Researcher: How does an antibody grip a surface where hydrophobic side chains sit among charged ones, which are costly to strip of water? The target is an HTH arsR-type domain-containing protein from Bacillota.

Target sequence: MDVAHAQVDVQELADLFKVLGDPTRIRIVQQLLNKEMCVTDIAESMGMGQSAISHQLRVLRQARLVTFRKEGKTVMYSLNDEHVVMLLSQGIEHVSHQ

Starting Fv: VH: EVQLVESGGGLVQPGGSLRLSCAASGFTISSNLIHWVRQAPGKGLEWVGWIYTKIGRADYADSVKGRFTISADTSKNTAYLQMNSLRAEDTAVYYCARLFDGDNYWGQGTLVTVSS VL: DIQMTQSPSSLSASVGDRVTITCRASQDIYKILAWYQQKPGKAPKLLIYSASTLHSGVPSRFSGSGSGTDFTLTISSLQPEDFATYYCQQYQLRSYTFGQGTKVEIK

Co-folded model of the target and the binder:
Amino acid sequence: MDVAHAQVDVQELADLFKVLGDPTRIRIVQQLLNKEMCVTDIAESMGMGQSAISHQLRVLRQARLVTFRKEGKTVMYSLNDEHVVMLLSQGIEHVSHQ
Amino acid sequence: EVQLVESGGGLVQPGGSLRLSCAASGFTISSNLIHWVRQAPGKGLEWVGWIYTKIGRADYADSVKGRFTISADTSKNTAYLQMNSLRAEDTAVYYCARLFDGDNYWGQGTLVTVSS
Amino acid sequence: DIQMTQSPSSLSASVGDRVTITCRASQDIYKILAWYQQKPGKAPKLLIYSASTLHSGVPSRFSGSGSGTDFTLTISSLQPEDFATYYCQQYQLRSYTFGQGTKVEIK
Repeated sequence: MDVAHAQVDVQELADLFKVLGDPTRIRIVQQLLNKEMCVTDIAESMGMGQSAISHQLRVLRQARLVTFRKEGKTVMYSLNDEHVVMLLSQGIEHVSHQ
Repeated sequence: EVQLVESGGGLVQPGGSLRLSCAASGFTISSNLIHWVRQAPGKGLEWVGWIYTKIGRADYADSVKGRFTISADTSKNTAYLQMNSLRAEDTAVYYCARLFDGDNYWGQGTLVTVSS
Repeated sequence: DIQMTQSPSSLSASVGDRVTITCRASQDIYKILAWYQQKPGKAPKLLIYSASTLHSGVPSRFSGSGSGTDFTLTISSLQPEDFATYYCQQYQLRSYTFGQGTKVEIK
């Protein structure tokens, strides 16, 4: 699809960036850029409580920035799709000077 | 124009190894996910894995984890599929592909036959 | 992994018929679904991505619909060149998966 000519809901696009405009949520999605993780692993890695991480994951999932699958009794989270990977990678590249 | 060209297929005995190549032109593999997809004769399509060299990450289908490794040489704009411990059920045409919405490009495929 | 189940496995139809193929995901994939056509000896050809977006150069008789878990590919008026095998594919980041395929045969 030609992005320049695509019909887009400007408010929906703005809301997406508002969700990403949070350092805690950015840290979570950056962790998920590297690998699939459960809530416990994310919480441990970030030094935060599991309920706080679960809340952030719910916000991210509602924005379709993350998805999940069940692996036995464990829920494993990942970035939703390649668009999210590309968006984060480009943003990281842009803000990196070295 | 975008092109993907697979090579390296052939006949190999069970337990053997083979390395496939995917030479890309018209785009840079270092900035894109590159996929391997296979199709056994007369069967459906099966995703094998992908690599994204920008962050050094690859993912694999459960059927090939531990036996197959995807890598890339960005200076040659080429991705590789290293297949070890090959089994008869790995017999397939192997495609490399770019699978990103309308950026959908497949190579011609290369046949791997695993037989005694 | 997310299972993708197509229905039917095969069908026969006449030129001009309306053909419908369905695909069901084992979990909510929103609209992250593609449809492919494959003819013998050829690589798959993209028809539709994002559930309903027609790929450039694909005839308008092809359409896709659905969101969440249930998706449909429709050929509004089957043509002789449409006999092929059709695959759905979910492409969320973790483990891309294809449906088992639907073979469309012309009577």

Modeller: It must cover the nonpolar atoms while leaving the charges water or a partner. Every structure and outcome here is predicted, not measured, and real binding may differ. HC and LC mark the binder's heavy and light chains, each numbered sequentially, and the template is the best design so far.

Researcher: Consider D to L at HC position 101, where aspartate hydrogen-bonds to target H83. Does it raise, lower, or preserve binding?

Modeller: It lowers predicted binding sharply, and no reliable pose emerges. Leucine cannot form that hydrogen bond, a likely cause. D101 stays.

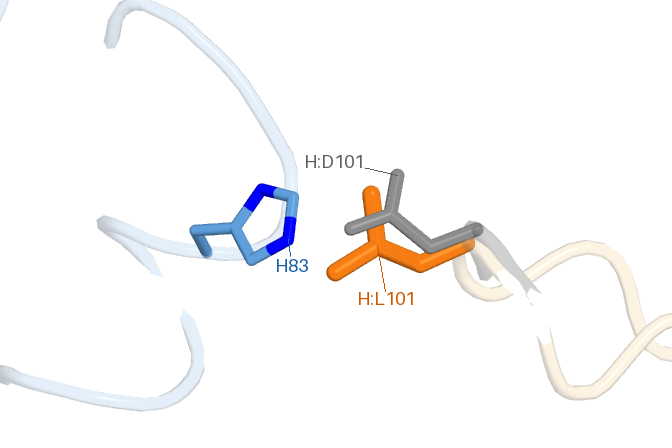
D to L at HC 101 near target H83, overlaid on the template's pose, with the old side chain gray, the new orange and the target blue. In every panel, a dashed line is a polar contact in that particular model; some don't hold up in repeat predictions, and the text doesn't count them.

Researcher: What do F to H at HC position 100 and Q to D at LC position 27 do to binding? The phenylalanine touches target E82, H83 and M86; the glutamine hydrogen-bonds to target F68's backbone.

Modeller: Nothing notable; predicted binding holds steady, and the template stands. Histidine keeps target E82 and H83 but drops M86, and aspartate finds no lasting partner. Among other shifts, HC H35 gains a hydrogen bond to target E82, perhaps offsetting the losses.

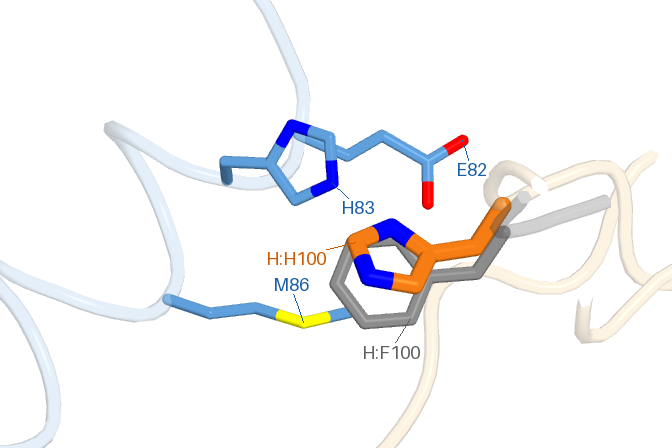
F to H at HC 100, with target E82, H83 and M86.

Researcher: HC S31 grazes target M86, and HC L33 rests against target E82. Following S to V at position 31 and L to Q at position 33, how does the variant compare?

Modeller: It is predicted to bind far worse than the template, with no dependable placement. Glutamine may be too polar there, but valine could share the blame.

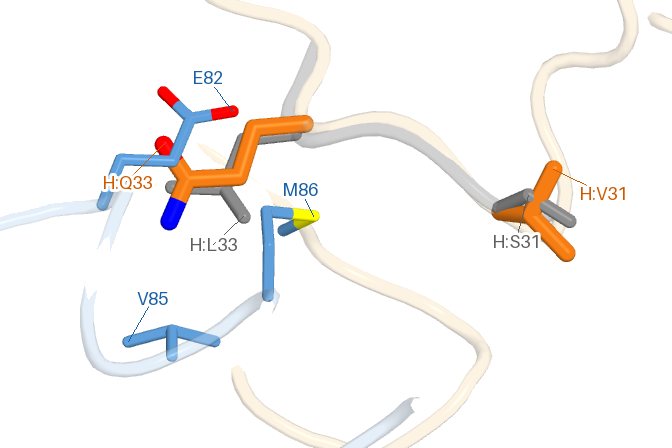
S to V at HC 31 and L to Q at HC 33, overlaid near target E82, V85 and M86.

Researcher: What's the verdict on I to W at HC position 55, which contacts target L33?

Modeller: Unfavorable: weaker predicted binding. The pose is uncertain, but tryptophan may be too bulky for this aliphatic contact.

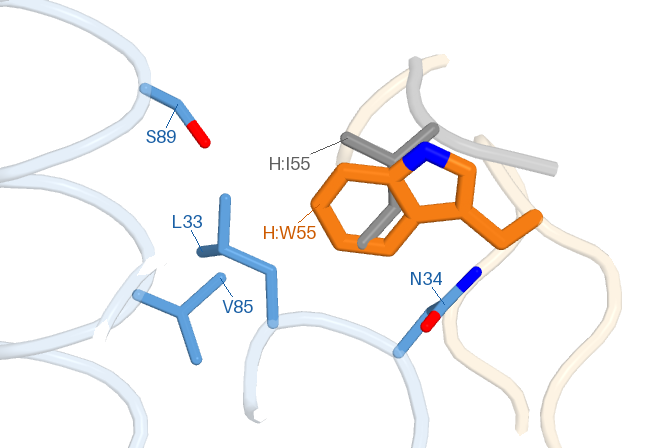
I to W at HC 55, with target L33, N34, V85 and S89.

Researcher: HC Y52 lies against target V85, M86 and S89, hydrogen-bonding to the serine, while LC Q92 hydrogen-bonds to target T67 and N80. Do Y to F at position 52 and Q to N at position 92 cost us anything?

Modeller: Yes, predicted binding drops, and the pose is unresolved. Removing the hydroxyl and shortening the amide could each break hydrogen bonds; their effects cannot be separated.

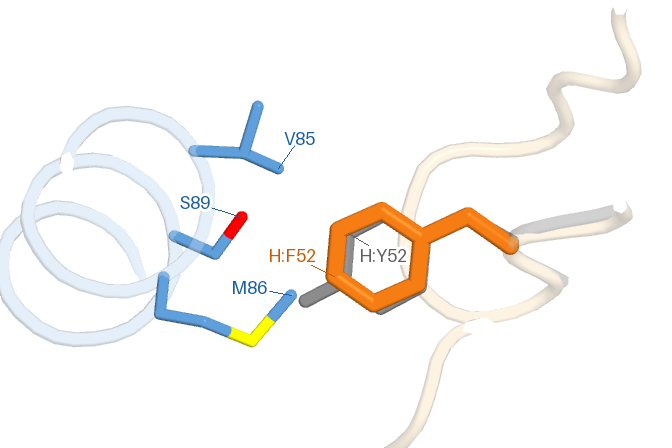
Y to F at HC 52, overlaid near target V85, M86 and S89.

Researcher: Consider H to Y at HC position 35, which only brushes target E82. Does binding rise, fall, or hold?

Modeller: It falls steeply in the prediction, leaving no trustworthy pose. So light a contact explains little, though the larger ring may crowd its surroundings.

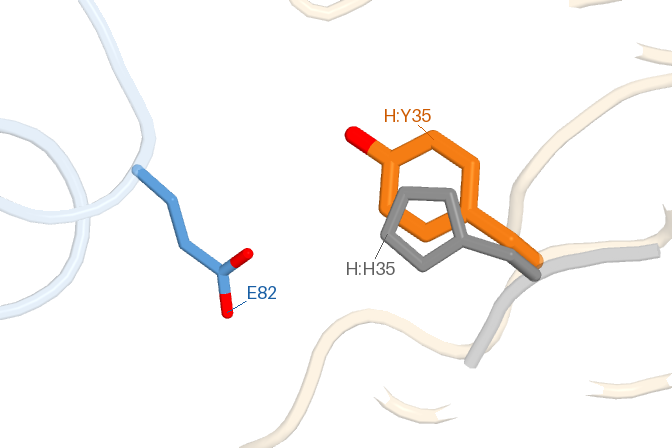
H to Y at HC 35, overlaid near target E82.

Researcher: What does L to E at HC position 33, the leucine against target E82, do to binding?

Modeller: It greatly weakens predicted binding. No clear arrangement emerges, but a carboxylate beside target E82 would probably be repelled. The starting design remains the template.

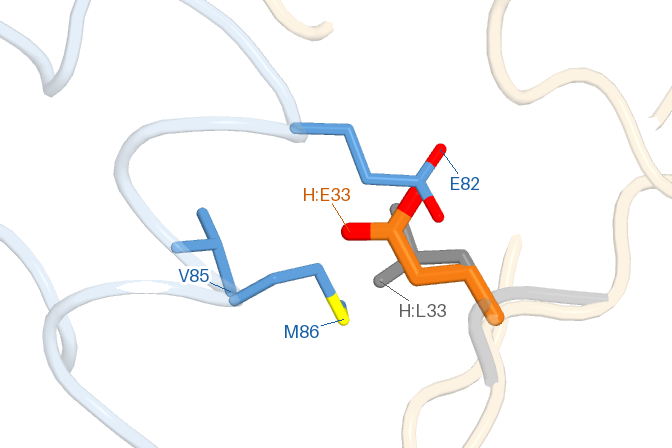
L to E at HC 33, overlaid near target E82, V85 and M86.

Researcher: LC R94 forms a salt bridge with target E36 but also lies against positively charged target R69. Following R to N at position 94, how does the variant compare?

Modeller: It is predicted to bind better and becomes the template. Asparagine still touches target R69, which gains a salt bridge to HC D62. Relief of repulsion plausibly outweighs losing the E36 bridge and the hydrogen bonds from HC Y52 to target S89 and LC Q92 to target N80.

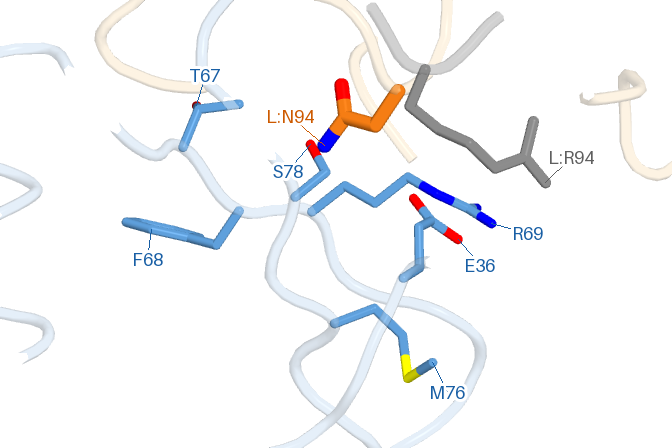
R to N at LC 94, with target E36, R69 and S78.

Researcher: What's the verdict on K to L at HC position 54 with N to R at LC position 94? The lysine pairs with target E93, and the asparagine touches target R69.

Modeller: Unfavorable: weaker modelled binding, so LC N94 stays. Leucine gives up the salt bridge and merely skims target S89. Arginine regains target E36 but again sits near R69, whose bridge to HC D62 disappears. Both substitutions may contribute.

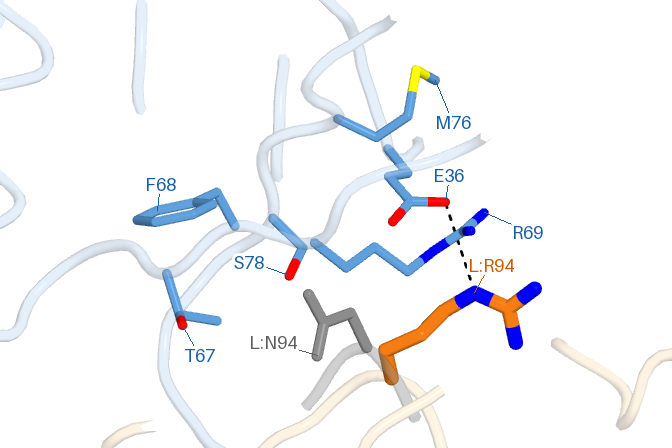
N to R at LC 94, with target E36, R69 and S78.

Researcher: Does S to L at LC position 95, which has no persistent target contact, cost us anything?

Modeller: No cost; predicted binding holds, and the template is unchanged. Leucine reaches target R69 and LC Q92 recovers its bond to target N80, but HC D62 loses its salt bridge and LC Q27 its packing against target F68. The trade appears even.

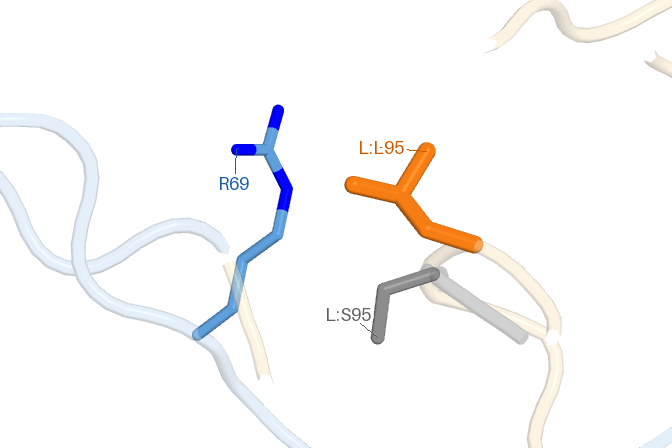
S to L at LC 95, with target R69.

Researcher: Consider L to K at LC position 93. This leucine nestles against target L79, D81 and V85, with a backbone-to-backbone hydrogen bond to N80. Is binding raised, lowered, or preserved?

Modeller: Heavily lowered, by prediction, with no credible pose. Lysine probably pays to bury its charge against hydrophobic side chains, despite the nearby aspartate.

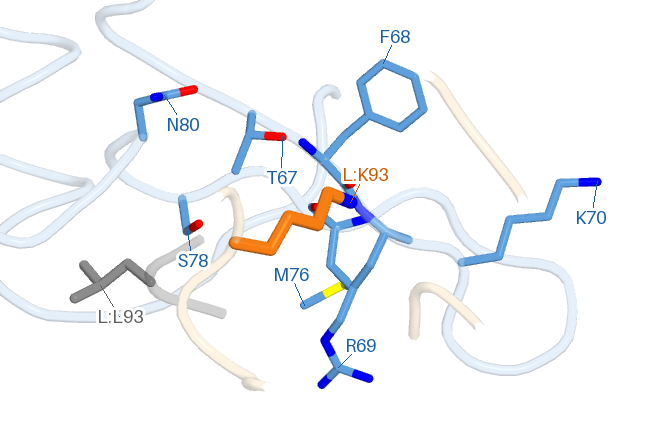
L to K at LC 93, overlaid with target T67, S78 and N80.

Researcher: What do Y to T at HC position 52 and N to H at LC position 94 do? The tyrosine covers target V85, M86 and S89, and the asparagine meets target R69.

Modeller: They weaken computed binding. Histidine hydrogen-bonds to target E36 and S78 and touches F68 and R69, but threonine has no stable contact. Losing the ring against the helix likely outweighs the gains, although neither substitution appears alone.

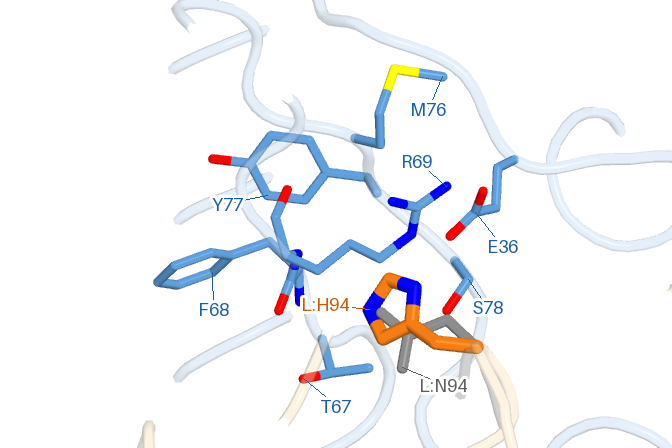
N to H at LC 94, with target E36, F68, R69 and S78.

Researcher: LC L93 sits against target L79, D81 and V85, and LC Y96 just reaches target E82. Following L to Y at position 93 and Y to H at position 96, how does the variant compare?

Modeller: It is expected to bind far worse than the template, and its placement is unclear. Tyrosine may not fit the leucine's space, though the histidine could also matter.

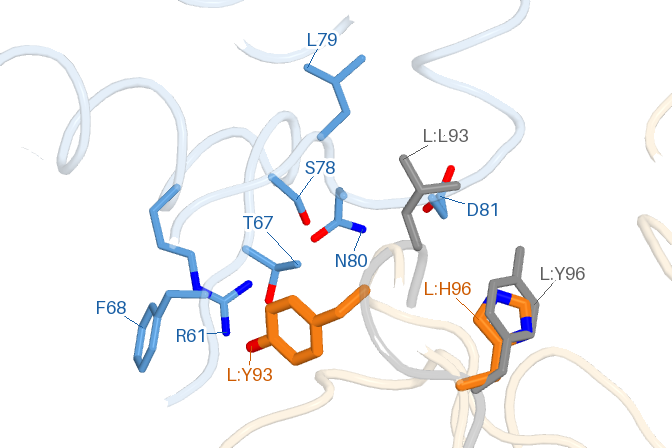
L to Y at LC 93 and Y to H at LC 96, overlaid with target L79, N80 and D81.

Researcher: What's the verdict on F to D at HC position 100 with I to F at LC position 32? HC F100 now contacts target E82 and H83; LC I32 grazes target N80 and D81.

Modeller: Unfavorable: much weaker predicted binding, without a settled pose. Histidine seemed tolerable at HC 100, whereas aspartate removes the ring and brings negative charge near target E82. The new LC phenylalanine might also crowd the loop.

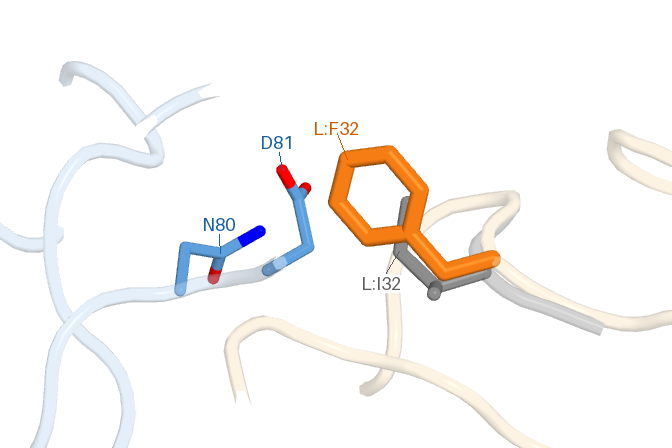
I to F at LC 32, overlaid near target N80 and D81.

Researcher: Do L to F at HC position 33 and I to L at LC position 32 cost us anything? HC L33 meets target E82, and LC I32 skims target N80 and D81.

Modeller: No, predicted binding improves, and both enter the template. Phenylalanine spans target E82, V85 and M86, while leucine settles against target D81. HC H35 and Y52 gain hydrogen bonds to target E82 and S89 respectively, though Y52 leaves M86. Fuller packing probably helps, but neither substitution can claim sole credit.

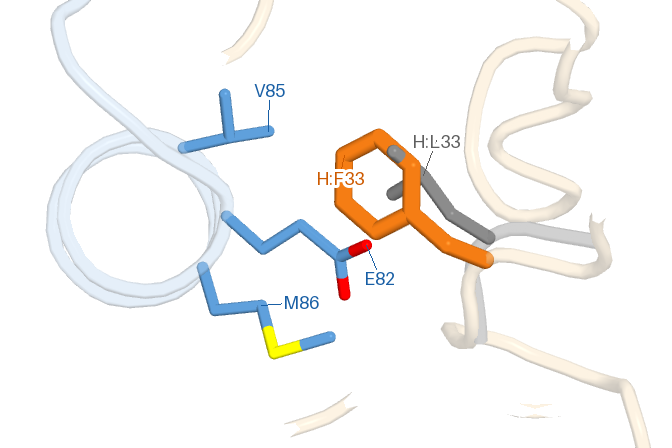
L to F at HC 33, with target E82, V85 and M86.

Researcher: Consider R to E at HC position 57. The arginine hydrogen-bonds to the backbone of target L32 and L33 and lies along N34 and K35. Does binding rise, fall, or hold?

Modeller: Predicted binding falls sharply, with no convincing pose, so arginine stays. Glutamate cannot donate hydrogen bonds to backbone carbonyls, which likely explains the drop.

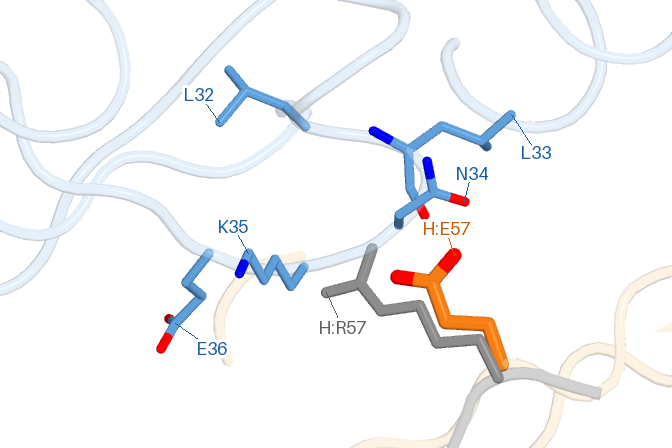
R to E at HC 57, overlaid near target L32, L33, N34 and K35.

Researcher: Which design comes out best overall?

Modeller: The one combining L to F at HC position 33, I to L at LC position 32 and R to N at LC position 94. It is predicted to bind far better than the start, with moderate confidence in its interface.

Final sequence: VH: EVQLVESGGGLVQPGGSLRLSCAASGFTISSNFIHWVRQAPGKGLEWVGWIYTKIGRADYADSVKGRFTISADTSKNTAYLQMNSLRAEDTAVYYCARLFDGDNYWGQGTLVTVSS VL: DIQMTQSPSSLSASVGDRVTITCRASQDIYKLLAWYQQKPGKAPKLLIYSASTLHSGVPSRFSGSGSGTDFTLTISSLQPEDFATYYCQQYQLNSYTFGQGTKVEIK

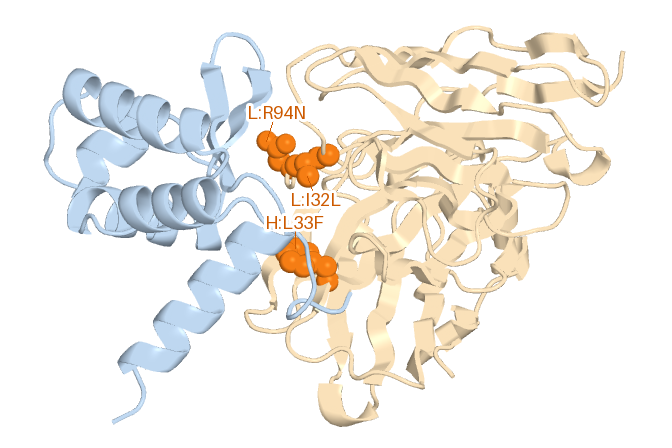
The whole final complex, with the target pale blue, the binder pale orange and side chains that differ from the start as orange spheres.

Researcher: What does this target want from a binder?

Modeller: The predictions favor rings along the target helix from E82 to S89: phenylalanine at HC 33, tyrosine at HC 52, and phenylalanine or perhaps histidine at HC 100. Aliphatic side chains suit the neighboring contacts, with LC L93 against target L79 and V85, LC L32 against target D81, and HC I55 against target L33.

They also favor matched polar partners: HC D101 for target H83, HC H35 for target E82, HC K54 for target E93, LC Q92 for target T67, and HC R57 for the target backbone at L32 and L33. Beside target R69, neutral asparagine at LC 94 is preferred to arginine, even at the price of a salt bridge.

They argue against acids at HC 33, HC 57 and probably HC 100, lysine at LC 93, leucine at HC 101, and large rings at HC 35 or HC 55.